Side chains at the interface of a nanobody and a DUF1795 protein

Our starting design is a nanobody of 124 residues, modelled against a DUF1795 domain-containing protein from Thermotogaceae. Every structure and binding effect here comes from computation rather than measurement.

The target sequence: MLLTCVIFATDYFLDPNNEYIYATLEGFEAYYDETEQSLTVFNADLNLFLNISKLSEPVEGLDLTTLVQEIKKSLENSGFKILTTDERDFQKYKATTFETLSMQNNILVRVEFTIFEVPNRGFYMILSAAQAESYDSLRMLIRAAKMMLMFIE

The starting nanobody: DVQLVESGGGLVQPGGSLRLSCAYSGSLGLSVVMDWYRQAPGKERELVAGIASSIFKLADSTNYADSVKGRFTISRDSAKNTVYLQMNSLKPEDTAVYYCNADVKFLLDRNNYWGQGTQVTVSS

Co-folded model of the target and the binder:
């Protein structure tokens, strides 16, 4: 890869199951949410929220398409509006990414979900959320923050 | 804003059954815990059963107070925006006002919402 990324992490998080590490960018705080059993990453100044979670171990018969359909259905029933869907890979992993709009306690937010398959480890999700009026101006930072996720071997 | 409306209460004989419904409206945020509580006259409000849903988890999870395990079942029909409490083998001590509660985690905050309550009376 010829792309040189000059991004300085201020902290590193190791997944409790030793499956991935996450490098926390300046301005962000990362902490493991015991209730959701997921990594929460937040920039308070920008009201920018990310979350990384493991959705499933490898299970015979479970594929990305079925999982995405179930998640979209659940989100629509919870008041999320699906805007766009994109099937490009996430890093090197087969993925589906979709953007949504949701009214969160009288604040309109844009939430982007990326569901991806890590071979022999199962399915993961990384989401990003911010106020809808700010989301497009934050896309480069959001991409950078998502790139800080690195699966171990 | 989330609104909760309970229904399905009434008078029933011991050993009978009732199904309570909690219809909800508004956004359920990133995650929600929907609980049934009950309060008998002169008693503190107590948790009966709960169902937790999250965009971070594939399946809902449930929990029950020991006094109702095996007799009550909580479930959720997302398409109907409704949580149910199926109450079987009812006893006089189940007599109470039953309240639906939602603890909703939004992107930037967390709010708690209550319904108005529905009376369940178990009597001969």
């Amino acid at each position: 890869m010829l792309l040189t990324c000059v991004i300085f992490a201020t902290d590193y998080f190791l997944d409790p199951n030793n499956e991935y590490i996450y490098a926390t960018l300046e301005g962000f705080e990362a902490y493991y949410d015991e209730t959701e059993q997921s990594l929460t990453v937040f920039n308070a100044d920008l009201n920018l929220f990310l979350n990384i979670s493991k959705l499933s171990e490898p299970v015979e018969g479970l594929d990305l398409t079925t999982l995405v359909q179930e998640i979209k259905k659940s989100l629509e029933n919870s008041g999320f509006k699906i805007l766009t869907t994109d099937e490009r890979d996430f890093q090197k992993y087969k993925a589906t990414t979709f953007e949504t709009l949701s009214m969160q306690n009288n604040i309109l937010v844009r939430v982007e979900f990326t569901i991806f398959e890590v071979p022999n480890r199962g399915f993961y999700m990384i989401l990003s959320a911010a106020q809808a009026e700010s989301y497009d101006s934050l896309r480069m930072l959001i991409r950078a923050a998502k790139m800080m996720l690195m699966f171990i071997e | 804003d989330v609104q909760l409306v309970e229904s399905g209460g009434g008078l029933v004989q011991p050993g009978g059954s009732l199904r309570l419904s909690c219809a909800y409206s508004g956004s359920l945020g990133l995650s929600v815990v929907m609980d049934w509580y009950r309060q008998a006259p002169g008693k503190e409000r107590e948790l009966v059963a709960g169902i937790a849903s999250s965009i971070f988890k594939l399946a809902d999870s449930t929990n029950y107070a020991d006094s109702v395990k095996g007799r009550f079942t909580i479930s959720r029909d997302s398409a109907k925006n409704t949580v149910y409490l199926q109450m079987n083998s009812l006893k006089p001590e189940d007599t109470a006002v039953y309240y639906c509660n939602a603890d909703v985690k939004f992107l930037l905050d967390r709010n708690n919402y209550w319904g108005q309550g529905t009376q369940v009376t178990v009597s001969s």

Numbering runs sequentially along each chain and follows no antibody scheme. The binder's CDR2 lies across the target's strands and neighbouring helices, with Ile55 on target Leu75, Phe113 and Leu127, and Phe56 on target Glu36, Phe49, Asn51 and Leu127. In CDR1, Leu30 rests on target Phe49. In CDR3, Lys105 forms a salt bridge with target Asp33, while Asp109 and Asn111 hydrogen-bond to target Asn105. Each variant is compared with the template, meaning the best design so far.

1. What happens to binding if we go with N111Q? It is predicted to improve. The longer amide in CDR3 gives up the hydrogen bond to target Asn105 and only grazes that residue. Elsewhere, binder Ile55 gains target Phe80, Leu108 gains target Ile107, and the backbone of Phe56 bonds to target Ser53. The benefit may therefore be indirect. This variant becomes the template.

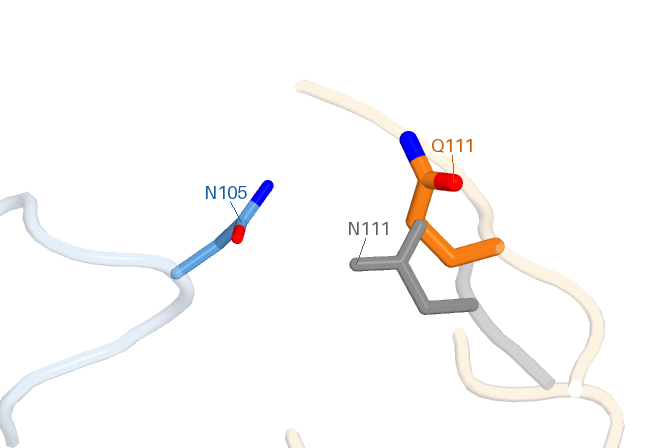
N111Q beside target Asn105, with the old side chain gray, the new one orange and the target blue. In every panel, a dashed line is a polar contact in that particular model; the text follows the consensus of the predictions, so the two can differ.

2. Would you expect F106R+L108G to help this binder engage the target? No, the prediction is far worse. In CDR3, Phe106 rests on target Gln104 and Asn105, and Leu108 on target Asn47, Ile107 and Gln131. With arginine and glycine there, no reliable binding pose emerges. Losing hydrophobic bulk and loosening the loop are plausible causes, but we cannot separate the mutations.

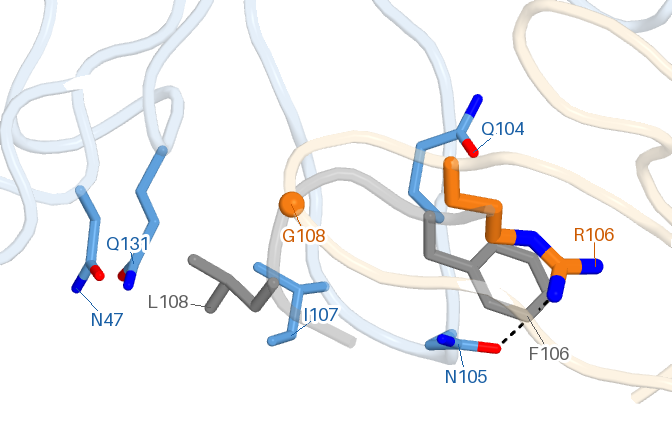
F106R+L108G with target Asn47, Gln104, Asn105, Ile107 and Gln131.

3. Could L30I+F56Y weaken the interaction with the target? Yes, the model suggests it does. Binder Ile30, branched close to its backbone, leaves target Phe49 and merely brushes Phe80 and Gln104. Binder Tyr56 hydrogen-bonds to target Asn51 but also leaves Phe49, and neighbouring Lys57 loses its hold on target Glu36. The new bond apparently does not repay these losses.

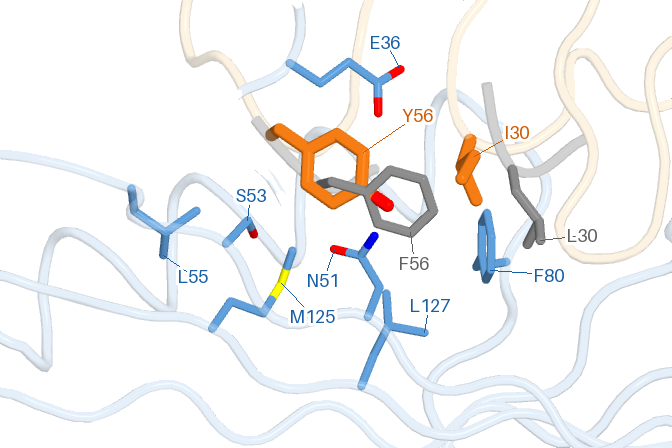
L30I+F56Y with target Glu36, Asn51, Ser53, Phe80 and Leu127 among the residues drawn.

4. As we decide what to keep, should S54N+F106H bind worse than the template? Yes, it is computed to bind worse. Position 54 in CDR2 scarcely reaches target Glu36 with either side chain. The smaller, more polar His106 only skims target Gln104, where phenylalanine made firm contact. The binder shifts, and its Ile55 loses target Phe80 and Phe113, so poorer hydrophobic packing may be responsible.

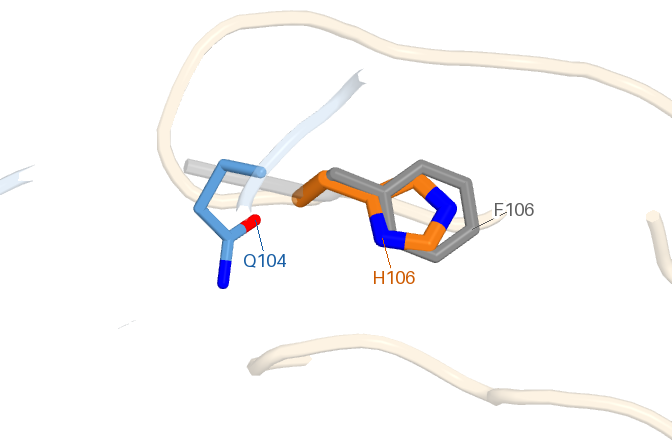
F106H near target Gln104, with the old binder laid onto the new pose.

5. What does L30I+K57R do to binding? The predicted binding gets weaker. Binder Arg57 keeps lysine's charge and its hydrogen bond to the backbone of target Glu36, but no longer packs on target Gln37. Binder Ile30 again fails to settle on target Phe49, and Leu108 loses target Ile107. Isoleucine at 30 is a suspect, though neither variant tests it alone.

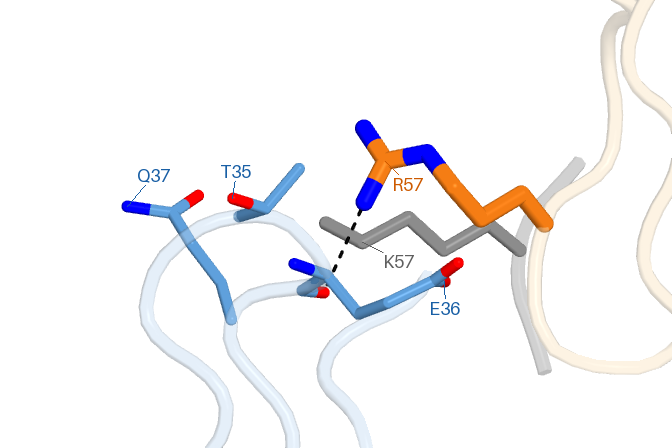
K57R beside target Thr35, Glu36 and Gln37.

6. Would you expect F56R to help engagement? No, on this template it should hinder it. The arginine forms a salt bridge with target Glu36 and lies against Ser53, but gives up the ring's packing on target Phe49, Asn51 and Leu127. Binder Leu30 and Ile55 lose hydrophobic contacts too. Although CDR1 gains hydrogen bonds to target Ser78, the exchange seems unprofitable in this setting.

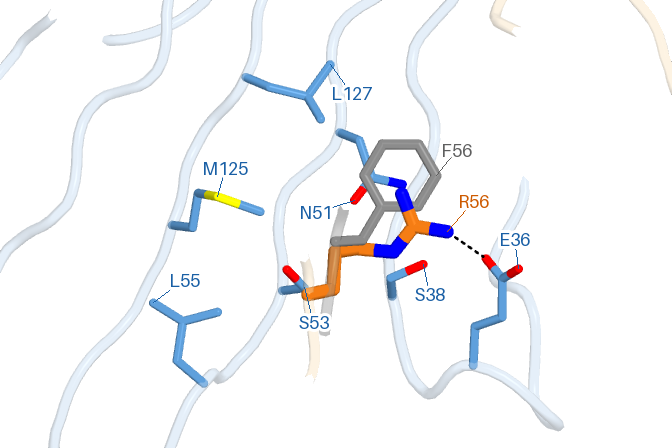
F56R with target Glu36, Asn51, Ser53, Leu127 and their neighbours.

7. Might I55L+F56L weaken the interaction? Yes, that is the prediction. Binder Leu55 keeps target Leu75, Phe80 and Phe113 but misses Leu127. Binder Leu56 touches target Glu36 and Asn51, without the ring's reach to Phe49 and Leu127. Both side chains are still hydrophobic, which suggests that shape and reach matter on this strand surface.

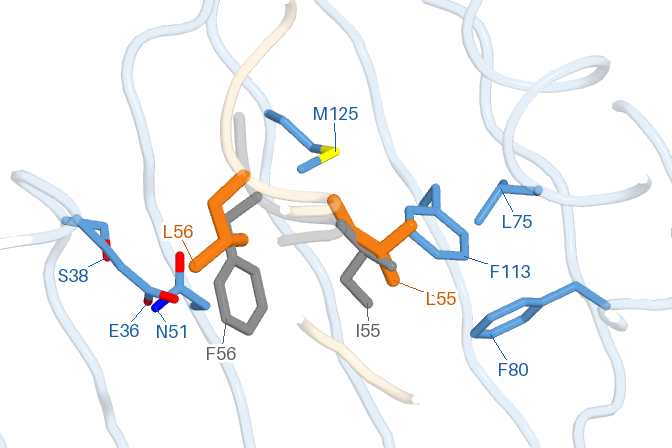
I55L+F56L with target Glu36, Asn51, Leu75, Phe80 and Phe113 among the residues drawn.

8. Should we expect V32N to bind worse than the template? Yes, it comes out worse in the model, with no dependable pose. Binder Val32, in CDR1, has no lasting contact with the target, so the contacts do not explain this result. A polar amide might alter how the loop sits in this template.

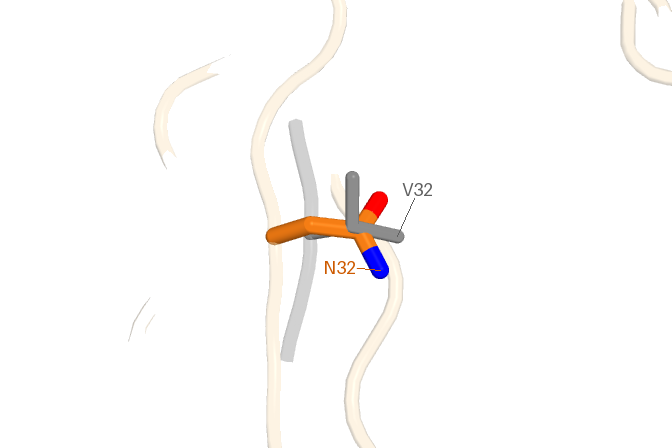
V32N, with no target residue close enough to be drawn.

9. How does binding respond to L58V+D109Y? It is predicted to weaken. In CDR2, Leu58 packs on target Leu55, Leu67 and Ile71, a hydrophobic patch that the shorter valine hardly reaches. In CDR3, Tyr109 replaces aspartate's hydrogen bond to target Asn105 with packing. The pose moves, and a new salt bridge from binder Lys105 to target Glu36 seemingly cannot offset the packing lost by binder Leu30 and Ile55.

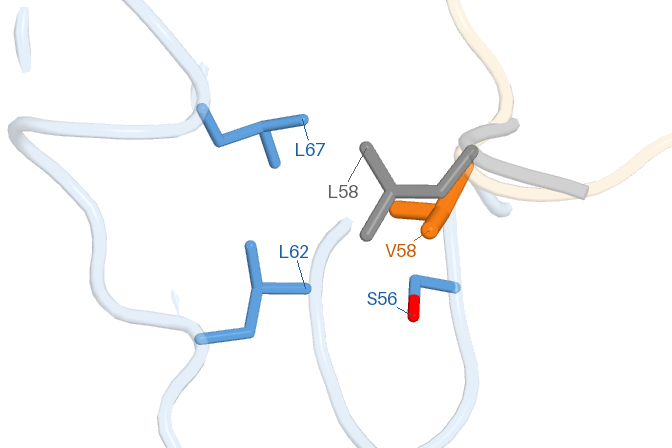
L58V near target Ser56, Leu62 and Leu67, with the old binder laid onto the new pose.

10. Would L58I help the binder engage? No, it is expected to hinder engagement, and the model finds no convincing pose. Isoleucine matches leucine in size but, like valine, branches beside the backbone. That shape may suit either the binder's loop or the patch of target Leu55, Leu67 and Ile71 less well.

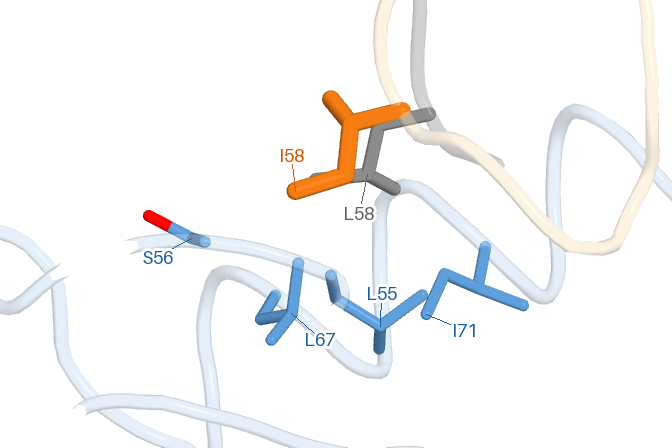
L58I with target Leu55, Ser56, Leu67 and Ile71.

11. Could V32N+Q111T weaken the interaction? Unlikely; it is predicted to strengthen it. Binder Asn32 makes no steady contact, and Thr111, like glutamine, only grazes target Asn105. The binder shifts, so that its Ser27 and the backbone of Leu28 bond to the backbone of target Ser78, and Ser27 also bonds to target Gln104. Binder Leu30 and Ile55 lose some packing.

Variant 6 shows much the same exchange and fares worse, so these contacts are an incomplete explanation. Since V32N alone is unfavorable, its effect may depend on its partner. Both mutations enter the template.

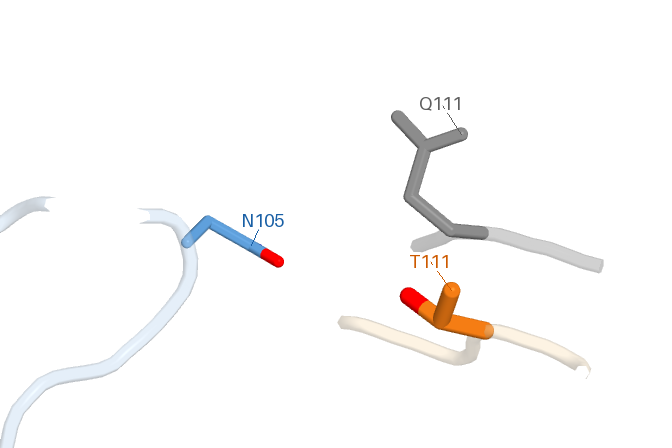
Q111T beside target Asn105.

12. In choosing what to keep, should we expect L28F+F56R to bind worse than the template? No, it is computed to bind far better. In CDR1, Phe28 keeps leucine's backbone bond and packing with target Ser78. Binder Phe56 in this pose sits on target Glu36, Asn51, Ser53 and Met125, a largely polar site. Arginine there forms a salt bridge with Glu36, hydrogen-bonds to Asn51 and Ser53, and packs on target Ser38 and Leu55.

Those hydrogen bonds are absent in variant 6, so arginine may pay off only when positioned to make them. We cannot say how much is owed to Phe28 or to the mutations already in place. This variant becomes the template.

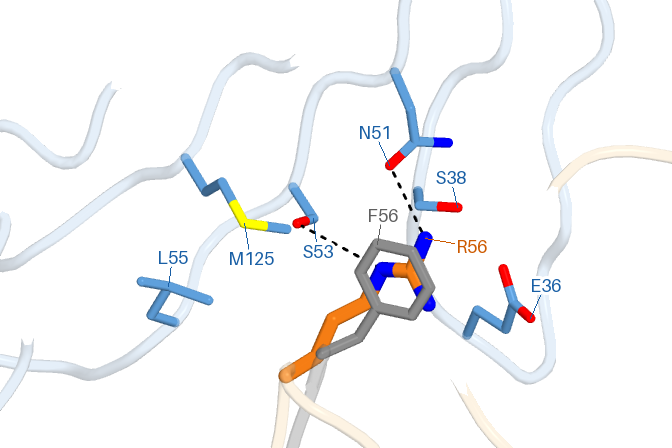
F56R with target Glu36, Ser38, Asn51, Ser53, Leu55 and Met125.

13. What happens if we go with F28Y? Predicted binding gets weaker. The tyrosine still packs on target Ser78, but its backbone now bonds to target Gln104 instead. Binder Arg56 also loses its hydrogen bond to target Ser53. Accommodating the added hydroxyl may move CDR1 enough to disturb CDR2.

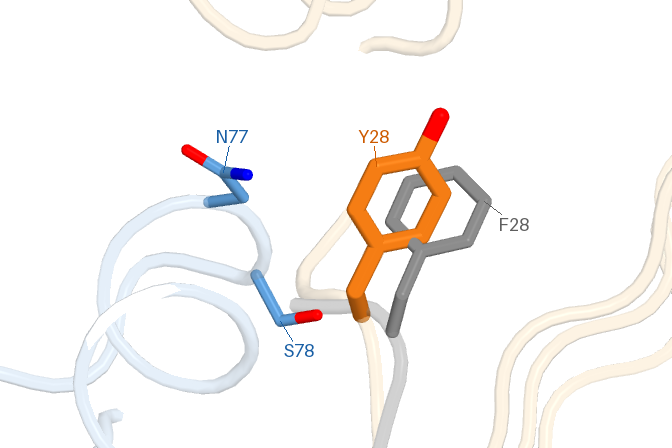
F28Y beside target Asn77 and Ser78.

14. Would you expect F28P+Y113V to help? No, engagement should suffer. Binder Pro28 packs on target Ser78 but loses the backbone bond, perhaps because proline is rigid and has no amide hydrogen. In CDR3, Val113 loses tyrosine's faint contact with target Asn105. Binder Ser27 lets go of target Met103, and Lys105 of target Glu36, losses that new packing by binder Leu58 apparently cannot offset.

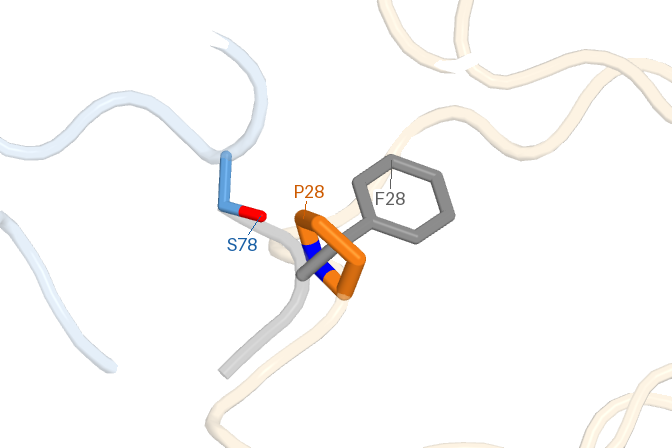
F28P beside target Ser78.

15. Could L30G weaken the interaction? Yes, the predicted loss is large. Binder Leu30 now packs on target Phe80 and Phe113, and with glycine no credible pose remains. Removing the side chain probably leaves those rings uncovered and makes CDR1 more flexible.

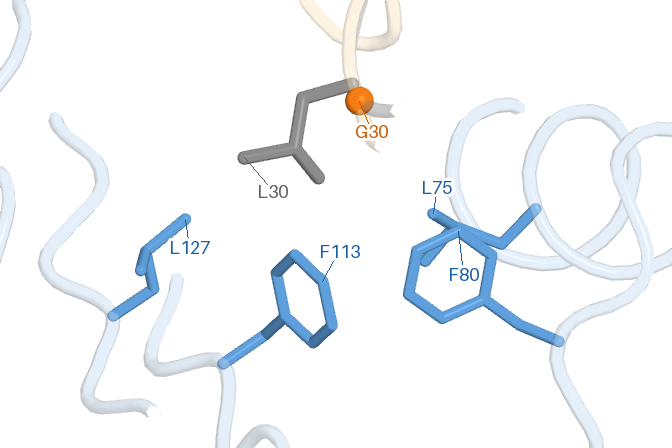
L30G with target Leu75, Phe80, Phe113 and Leu127.

The best design is variant 12, which carries L28F+V32N+F56R+N111T. It is predicted to bind far better than the start, with a confidently modelled interface.

Its sequence: DVQLVESGGGLVQPGGSLRLSCAYSGSFGLSNVMDWYRQAPGKERELVAGIASSIRKLADSTNYADSVKGRFTISRDSAKNTVYLQMNSLKPEDTAVYYCNADVKFLLDRTNYWGQGTQVTVSS

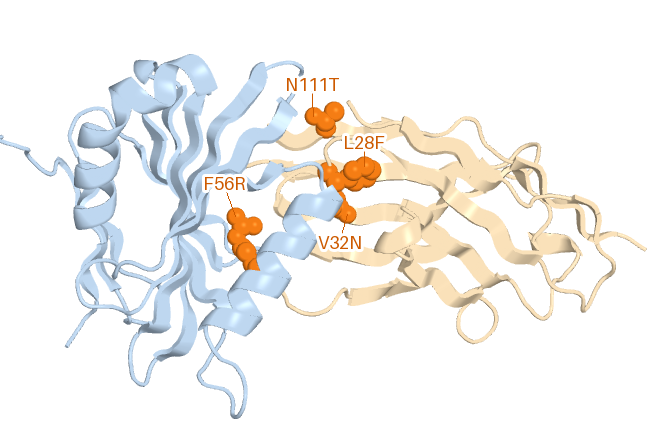
The whole final complex, with the target pale blue, the binder pale orange and the side chains that differ from the start as orange spheres.

What does this target want from a binder? The predictions favor hydrophobic cover from Leu30 on target Phe80 and Phe113, and from Ile55 on target Leu75, Phe113 and Met125. CDR3 extends that cover, with Phe106 on target Phe80, Gln104, Val109 and Val111, Leu107 on target Phe49, and Leu108 on target Tyr31, Thr40, Phe42 and Phe49.

At the polar sites, they favor positive charge. Binder Lys105 pairs with target Asp33 and Glu36, and Arg56 suits Glu36 in a pose where it also bonds to target Asn51 and Ser53. In CDR1, they favor Phe28 bonded through its backbone to target Ser78, with Ser27 reaching the backbone of target Met103.

They argue against glycine at binder position 30, tyrosine at 28 and isoleucine at 58. Isoleucine at 30, proline at 28, valine at 58, polar residues at 106 and glycine at 108 also look unpromising, though each appears only alongside another mutation. Finally, they favor judging a mutation in context, since V32N and F56R each lose alone on an earlier template and both belong to the best design.